# Side-chain swaps in a minibinder against CatM

Target, the HTH-type transcriptional regulator CatM from Bacillota: MNLQDMQYFLAIIEEGSITAAAKRLHIAQPPLSRQMKQLEAQLGVQLFERGRRRIKVTEAGNLLRHRAEQILELTTNTIRELKEFDTGVRGTLSIGAVTSSWVTLLPDLIHTFRDRYPHVRFRLREGESRRITELLDKGIVDLGMVRVPVDTEVYESIELPKEPLIIAFRSGYSSLGDGDKPEVNLAELAGKPLMIHRKYKHMLTEHCHQAGFTPEILCESDDVLPLLAWATAAIGIAVVPRSAVSLVPSADLLTKVIVNPALETAAALIWVRNRFLSATARHFLSLFTSLQG

Starting minibinder, 90 residues: GDEELEELEEDIKGIWLLHFDVLENFGETYSFEESYERMLKIEEKAAAIGKKYGKSESPKVRKLLEEFQDDLKEDAPAFYEYLAQQLANQ

In silico complex, binder last:
Amino acid sequence: MNLQDMQYFLAIIEEGSITAAAKRLHIAQPPLSRQMKQLEAQLGVQLFERGRRRIKVTEAGNLLRHRAEQILELTTNTIRELKEFDTGVRGTLSIGAVTSSWVTLLPDLIHTFRDRYPHVRFRLREGESRRITELLDKGIVDLGMVRVPVDTEVYESIELPKEPLIIAFRSGYSSLGDGDKPEVNLAELAGKPLMIHRKYKHMLTEHCHQAGFTPEILCESDDVLPLLAWATAAIGIAVVPRSAVSLVPSADLLTKVIVNPALETAAALIWVRNRFLSATARHFLSLFTSLQG
Amino acid sequence: GDEELEELEEDIKGIWLLHFDVLENFGETYSFEESYERMLKIEEKAAAIGKKYGKSESPKVRKLLEEFQDDLKEDAPAFYEYLAQQLANQ
């Protein structure tokens, strides 16, 4: 199976018929049909159902589609990286990061980096920590920014300073906003409709149990942005890292740091241990290290 | 009704199975001459389907038949031309 097989296969899926794909590819339909039959024979599976003009993809075909998209993207990234290899003063830096990091931590770093390397371009991928590590493992991104803990047998890491979790809610939504205290005891969250990112749910629940209550989880999300938007809309009380509050600038949103106990989280910049890093990625890491110190 | 529609769907499936069989085997299992002849037989079978269902009172059957006939008119001429070129180049 070669790259052309994958390109032709994806074209057929995207167009919905072999005839339309052949037209798009500027080739005759019969050779395209034969090439796909030969691919199926080589793989020992059917990728398309016969008996229809319009393409119906098999389960095996859906697997190949997913993998072919990843392989072709990696090939494109590799060619780009090689063309830009020389100095690291040009090129594309591919970064995967959890959502909160894109708005809070990375902009200042990237701004400073561009002052030194104004011709470097960026390719950004967003996702939860597990997706970011998958992209790193597959070589789709050069660097990752994820929440700790990190598997240090697989990844090199530079941990950022810890930060507290806070509550965020609309002014006037709750009596927790009464007075001018910048902090809230964990026990005061009893009976409150909390909205939390899934990764903090276990930590929150365990500490609430130790404090003698079960937290009321109104909403569980894979992203902090919806939680802040719903808090602004007076739907509930968001529990987010302090740094995430800047994602939704709103004068009506009150914040308080959770204490007794404090709940803490940290981000880390990571990359695959022993993997070759481009000169551009190494420049970025060097800058990152100098700013931490 | 529904039985006639299912019969037409099965007949159409049969045509596309034959069509793909020729497309996938031309120049190997089937010579170019045999491929051309098989395509002519497919056209004959498609015409017979048109005759069999062309008088149907079912709007669903007539719509499906029209779509099949339009699809075949789009796909078949390019394949005939391709085969004719291959035969001329032998």

The site on CatM combined a nonpolar patch at Ala28, Pro30 and Pro31, a helix presenting Arg34 and Lys37, and a basic loop from Arg50 to Arg54. The binder approached it with helix 1, the loop after it, and helix 3, which also reached target Thr19. All structures and outcomes here were computed, with predicted complexes scored at the interface, and none was measured.

## The proline patch and its surroundings

The first step was Phe26→Gln, at a binder loop residue that lay against target Pro30 and Arg34 and hydrogen-bonded to Arg34 through its backbone. The swap was superior by the score and was kept. Gln26 retained the Pro30 contact and the bond but no longer packed against Arg34, while binder Glu24 gained contact with target Ser33. These small changes did not clearly explain the gain.

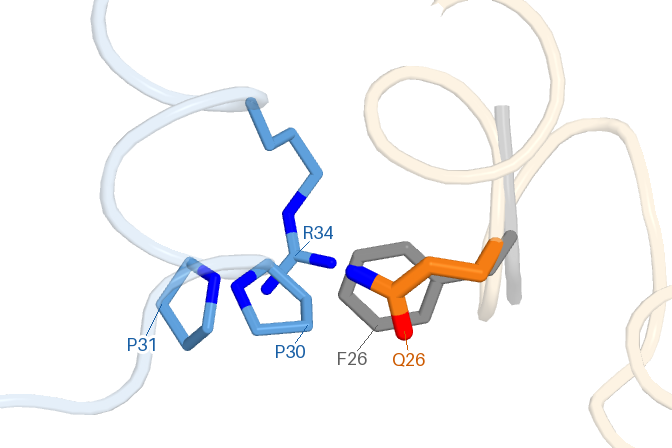
Phe26→Gln, with the old side chain gray, the new one orange, and target Pro30, Pro31 and Arg34 blue. In every panel, a dashed line is a polar contact in that particular model; only those that persist from model to model count as bonds in the text.

Next came Lys13→Glu/Gln26→Phe/Asp75→His. Besides reversing the first swap, it replaced a lysine touching target Gly51 and an aspartate bonded to target Thr19 and Arg53. By the score it was far inferior, and it was dropped. The binder could not be placed reliably. Loss of the Arg53 salt bridge may have contributed, though no swap was isolated.

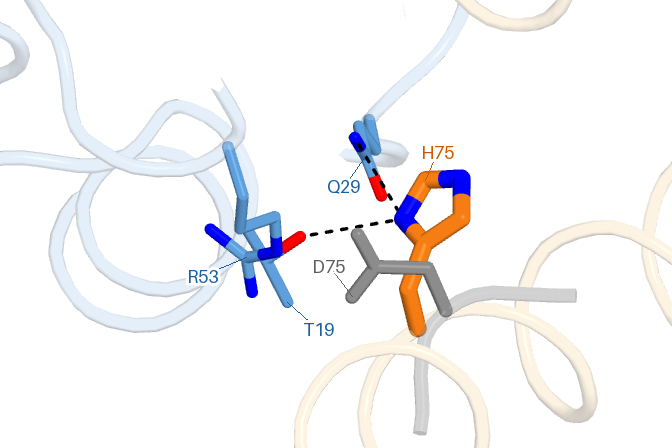
Asp75→His beside target Thr19, Gln29 and Arg53.

Leu17→Glu/Leu23→Phe/Phe79→Asp changed a leucine resting on target Arg50 and Gly51, along with two residues touching target Pro30. This variant proved far inferior and was discarded. No dependable arrangement of the complex emerged, perhaps because acids were costly to bury where nonpolar side chains had sat.

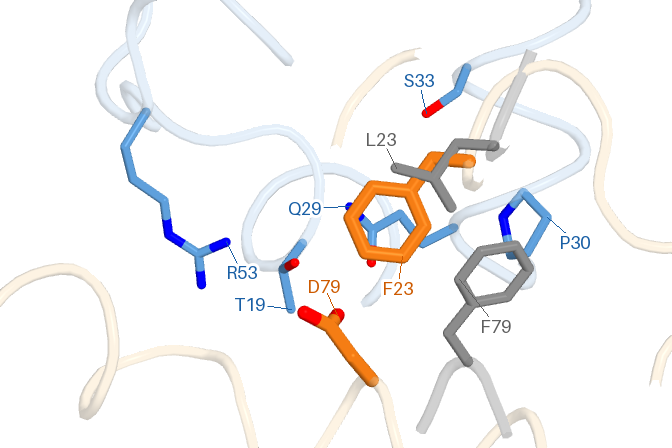
Leu23→Phe/Phe79→Asp with target Thr19, Gln29, Pro30, Ser33 and Arg53.

In Phe20→Asp/Gln26→Phe/Tyr82→Asp, the reversal at 26 accompanied the replacement of two rings: Phe20 lay against target Ile18 and Arg50, and Tyr82 covered target Ala28, Pro30 and Pro31. The result was inferior to the best design so far. Asp20 and Asp82 hydrogen-bonded to the target backbone at Gly51 and Gln29, respectively, but binder positions 79 and 82 lost their proline contacts. The new bonds may not have repaid the lost packing.

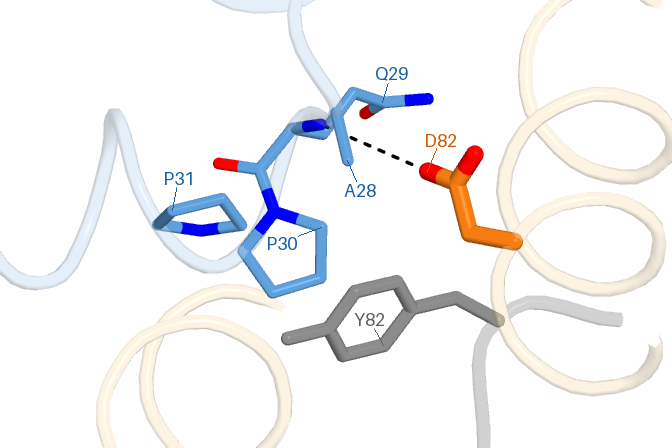
Tyr82→Asp beside target Ala28, Gln29, Pro30 and Pro31.

## Helix 3 near target Thr19

Ala78→Leu enlarged a helix 3 residue that had no steady contact with CatM. The score rated it superior, and it joined Gln26 in the best design so far. Leu78 only grazed target Thr19 and Lys23, while binder Asp75 now packed against Thr19. A snugger edge to the interface was a plausible reason.

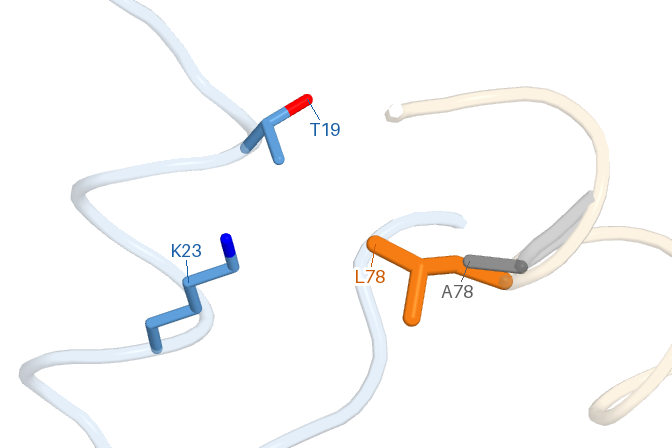
Ala78→Leu near target Thr19 and Lys23.

Glu28→Trp/Asp75→Ser replaced two binder acids, the first salt-bridged to target Arg34 and the second bonded to target Arg53 and Thr19. The pair was far inferior and was not kept. The prediction gave no trustworthy placement, suggesting that at least one of these charge pairs helped locate the binder, although the bulk of tryptophan could also have interfered.

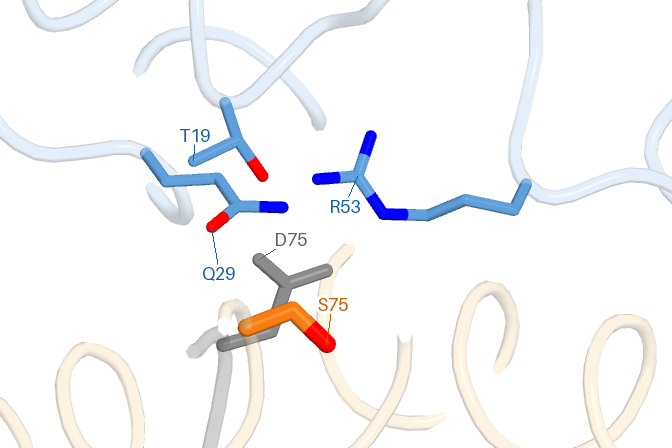
Asp75→Ser with target Thr19, Gln29 and Arg53.

## Helix 1 and the loop after it

Glu24→Phe put a ring in place of a helix 1 acid that lay against target Ser33 and Lys37 and formed a salt bridge with Arg50. It scored as far inferior, so Glu24 stayed. The binder's position became uncertain. Phenylalanine could not pair with arginine and probably suited these polar surroundings poorly.

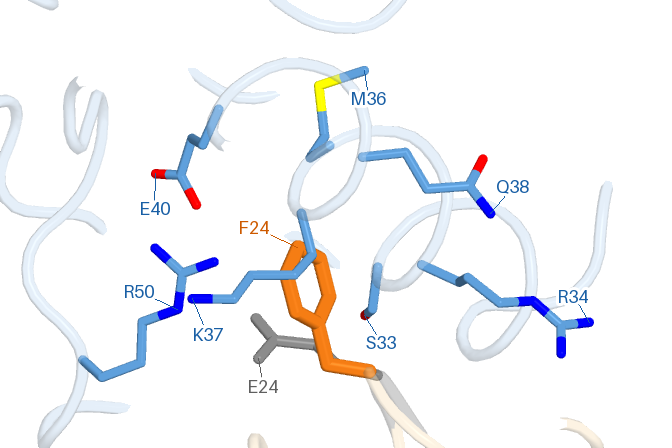
Glu24→Phe laid onto the earlier design's pose, among target Ser33, Lys37, Glu40 and Arg50.

Glu24→Tyr exchanged the same Arg50 partner for a ring bearing a hydroxyl. The outcome was far inferior by the score, and the swap was dropped. Tyr24 touched target Ile18, Ser33, Met36 and Lys37 and hydrogen-bonded to Glu40. However, the binder shifted, its Phe20 leaving target Ile18 and its Leu23 and Gln26 leaving Pro30. Accommodating the ring apparently cost both the salt bridge and packing elsewhere.

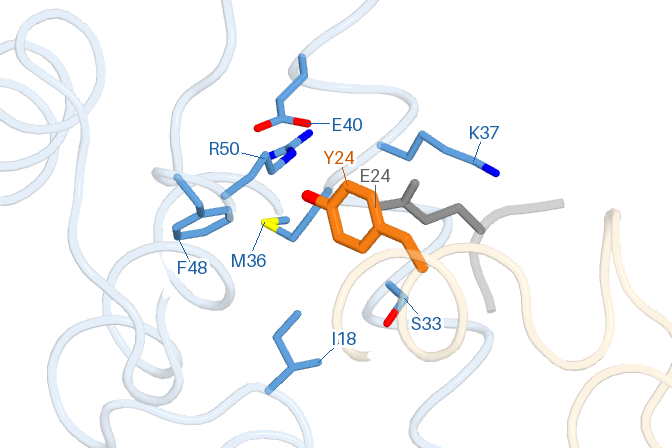
Glu24→Tyr among target Ile18, Ser33, Met36, Lys37, Glu40 and Arg50.

The next step, Gln26→Phe/Ser35→Thr/Lys55→Glu, changed the loop residue on target Pro30 and Arg34 and two binder residues with no steady target contact. It came out inferior and was set aside. Phe26 made the same contacts as glutamine, and Thr35 and Glu55 stayed off the target, so the contacts offered no explanation.

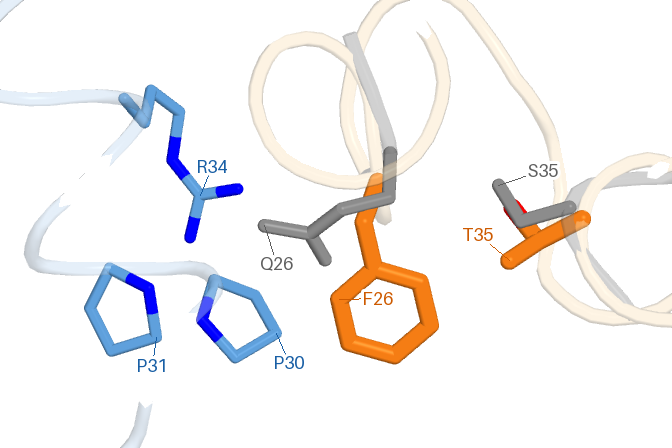
Gln26→Phe/Ser35→Thr with target Pro30, Pro31 and Arg34.

Phe20→Tyr/Gln26→Phe/Lys55→Asn added a hydroxyl to the ring on target Ile18 and Arg50, and again changed positions 26 and 55. This combination was superior by the score, and all three swaps were carried forward. Tyr20 kept the ring's packing and hydrogen-bonded to the backbone of target Arg52. Phe26 matched glutamine's contacts, Asn55 had none, and binder Phe79 left target Pro30. The new bond was a likely contributor, but was not tested alone.

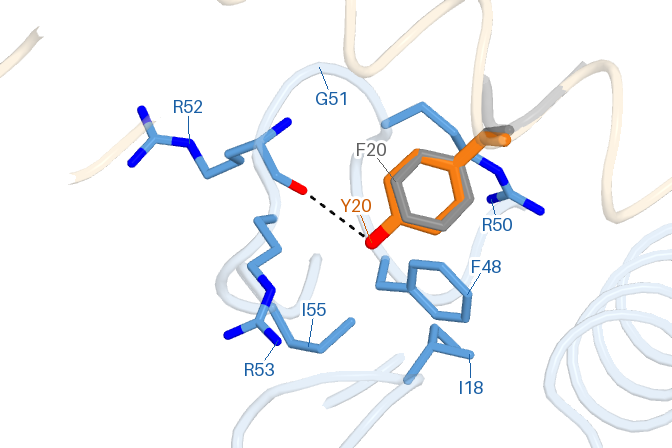
Phe20→Tyr beside target Ile18, Arg50, Gly51 and Arg52.

Leu17→Glu/Leu87→Ile altered the leucine on target Arg50 and Gly51 and a helix 3 leucine outside the interface. Far inferior by the score, it was discarded. Glu17 touched only Gly51 and formed no salt bridge with Arg50, while Ile87 made no contact. Binder Glu24 lost target Ser33 and sat near the like charge of target Glu40. Lost packing and repulsion may both have counted.

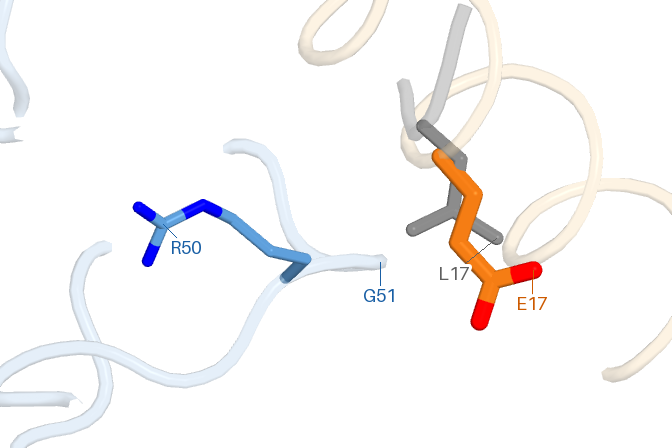
Leu17→Glu beside target Arg50 and Gly51.

Gly27→Asp gave a side chain to a binder loop position with no steady target contact. The variant was far inferior, and glycine remained. Asp27 merely brushed target Arg34, and contacts gained elsewhere, including a bond from binder Asn25 to target Lys37, did not explain the result. The loop may have needed a backbone shape that glycine adopts more easily.

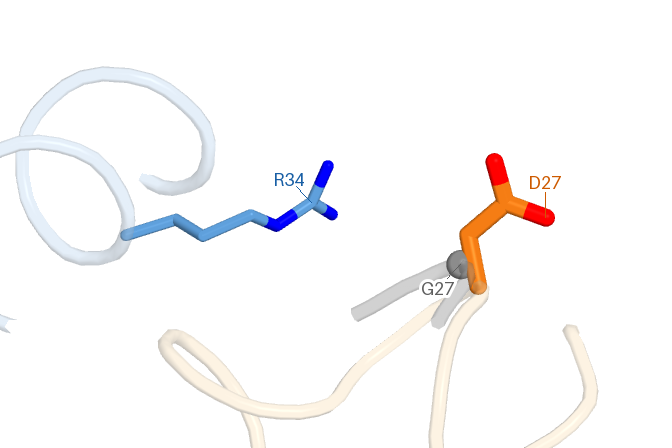
Gly27→Asp near target Arg34.

## Around the target's basic loop

Asp75→Glu lengthened the acid that bonded to target Thr19 and Arg53. By the score the swap was inferior, and it was not kept. Glu75 preserved both bonds and added packing against Arg53, so the contacts showed no obvious fault. The longer, more flexible side chain may have fitted the spacing less well.

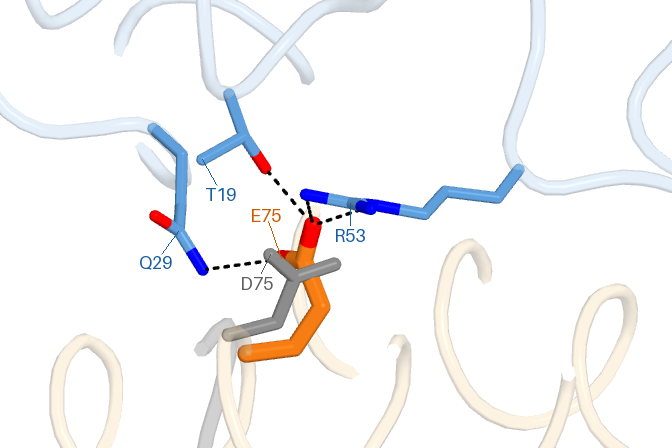
Asp75→Glu with target Thr19, Gln29 and Arg53.

Tyr20→Glu/Leu23→Met replaced the ring that met target Ile18, Arg50 and Arg52, and the leucine on target Gln29 and Pro30. The pair proved superior and became the best design so far. Glu20 gave up Ile18 but formed a salt bridge with Arg50 and hydrogen bonds to the backbone of Gly51 and Arg52, while Met23 kept leucine's contacts. Binder Asp71 also moved its salt bridge from target Arg53 to Arg54. Glutamate's reach may have allowed a pairing that the earlier Asp20 lacked, though methionine's share could not be separated.

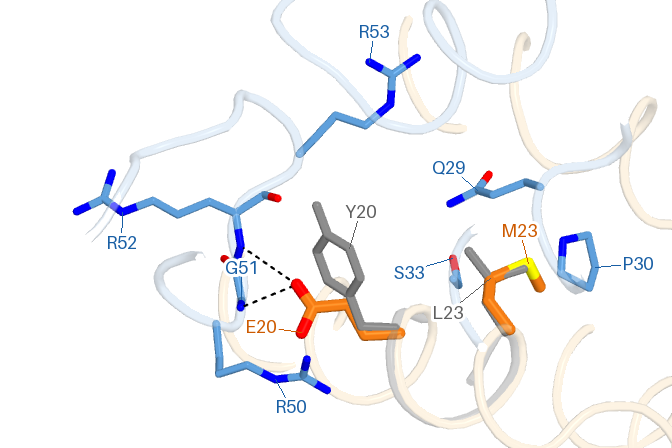
Tyr20→Glu/Leu23→Met with target Gln29, Pro30, Arg50, Gly51 and Arg52.

Phe26→Lys/Glu74→Leu/Asp75→Asn changed the ring on target Pro30 and two acids paired with target Arg53, of which Glu74 also paired with target Lys23. The score placed it as far inferior, and it was dropped. No reliable docking was predicted. Removing two acids and adding a lysine plausibly weakened the charge match with this basic surface.

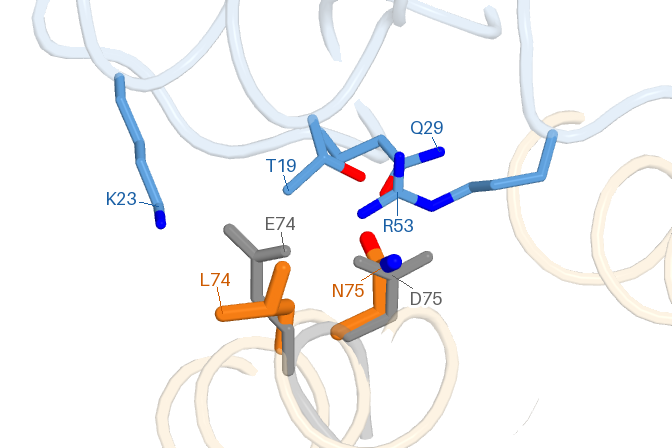
Glu74→Leu/Asp75→Asn laid onto the earlier design's pose, with target Thr19, Lys23, Gln29 and Arg53.

Glu24→Leu returned to the acid touching target Ser33, Lys37 and Arg50. It was inferior to the best design so far and was not kept. Leu24 still lay against Ser33 and Lys37, and its backbone bonded to target Arg34. The Arg50 salt bridge at this position vanished, as did binder Glu20's bond to target Arg52. Packing seemingly could not substitute for the charge.

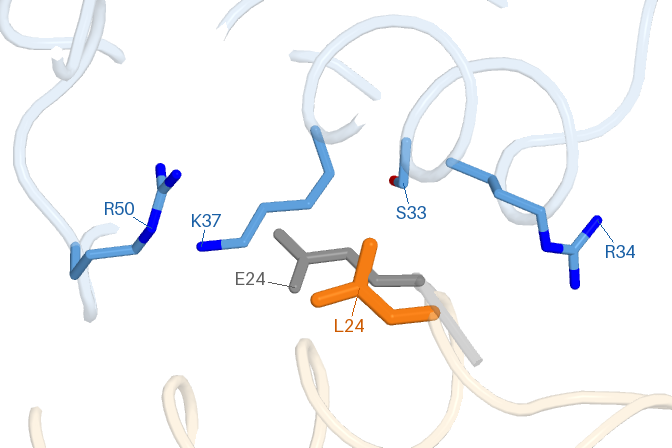
Glu24→Leu among target Ser33, Arg34, Lys37 and Arg50.

## The interface as a whole

The best design overall carried Phe20→Glu/Leu23→Met/Lys55→Asn/Ala78→Leu. It was far superior to the start by the score, and its interface was predicted with confidence.

Final sequence: GDEELEELEEDIKGIWLLHEDVMENFGETYSFEESYERMLKIEEKAAAIGKKYGNSESPKVRKLLEEFQDDLKEDAPLFYEYLAQQLANQ

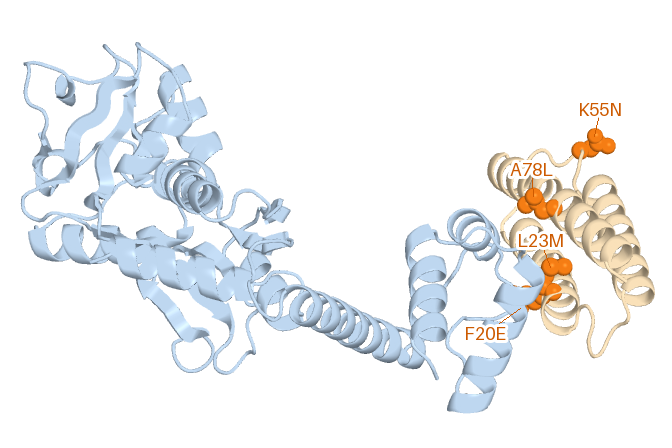
The final complex, with the target pale blue, the binder pale orange, and side chains that differ from the start as orange spheres.

The predictions favored well-placed acids facing CatM's basic residues: binder Glu20 and Glu24 at target Arg50, Glu28 at Arg34, Asp71 at Arg54, and Glu74 and Asp75 at Arg53. Single swaps supported glutamate at 24 and the shorter aspartate at 75, while the case for the others rested on contacts or combined swaps. Both side chains adopted at position 20 bonded to the backbone of target Arg52.

They also favored nonpolar packing, with binder Trp16 and Leu17 along the basic loop, Met23 and Tyr82 on the proline patch, and Leu78 at the edge near target Thr19. Binder position 26 accepted glutamine or phenylalanine, with glutamine superior in the only direct comparison.

The changes to avoid, by these predictions, were rings or leucine at 24, aspartate in place of Gly27, and combinations that stripped acids from helix 3. Extra negative charge was not favored everywhere, since every variant with an acid at binder position 17, 79 or 82 was inferior, although each carried other swaps too.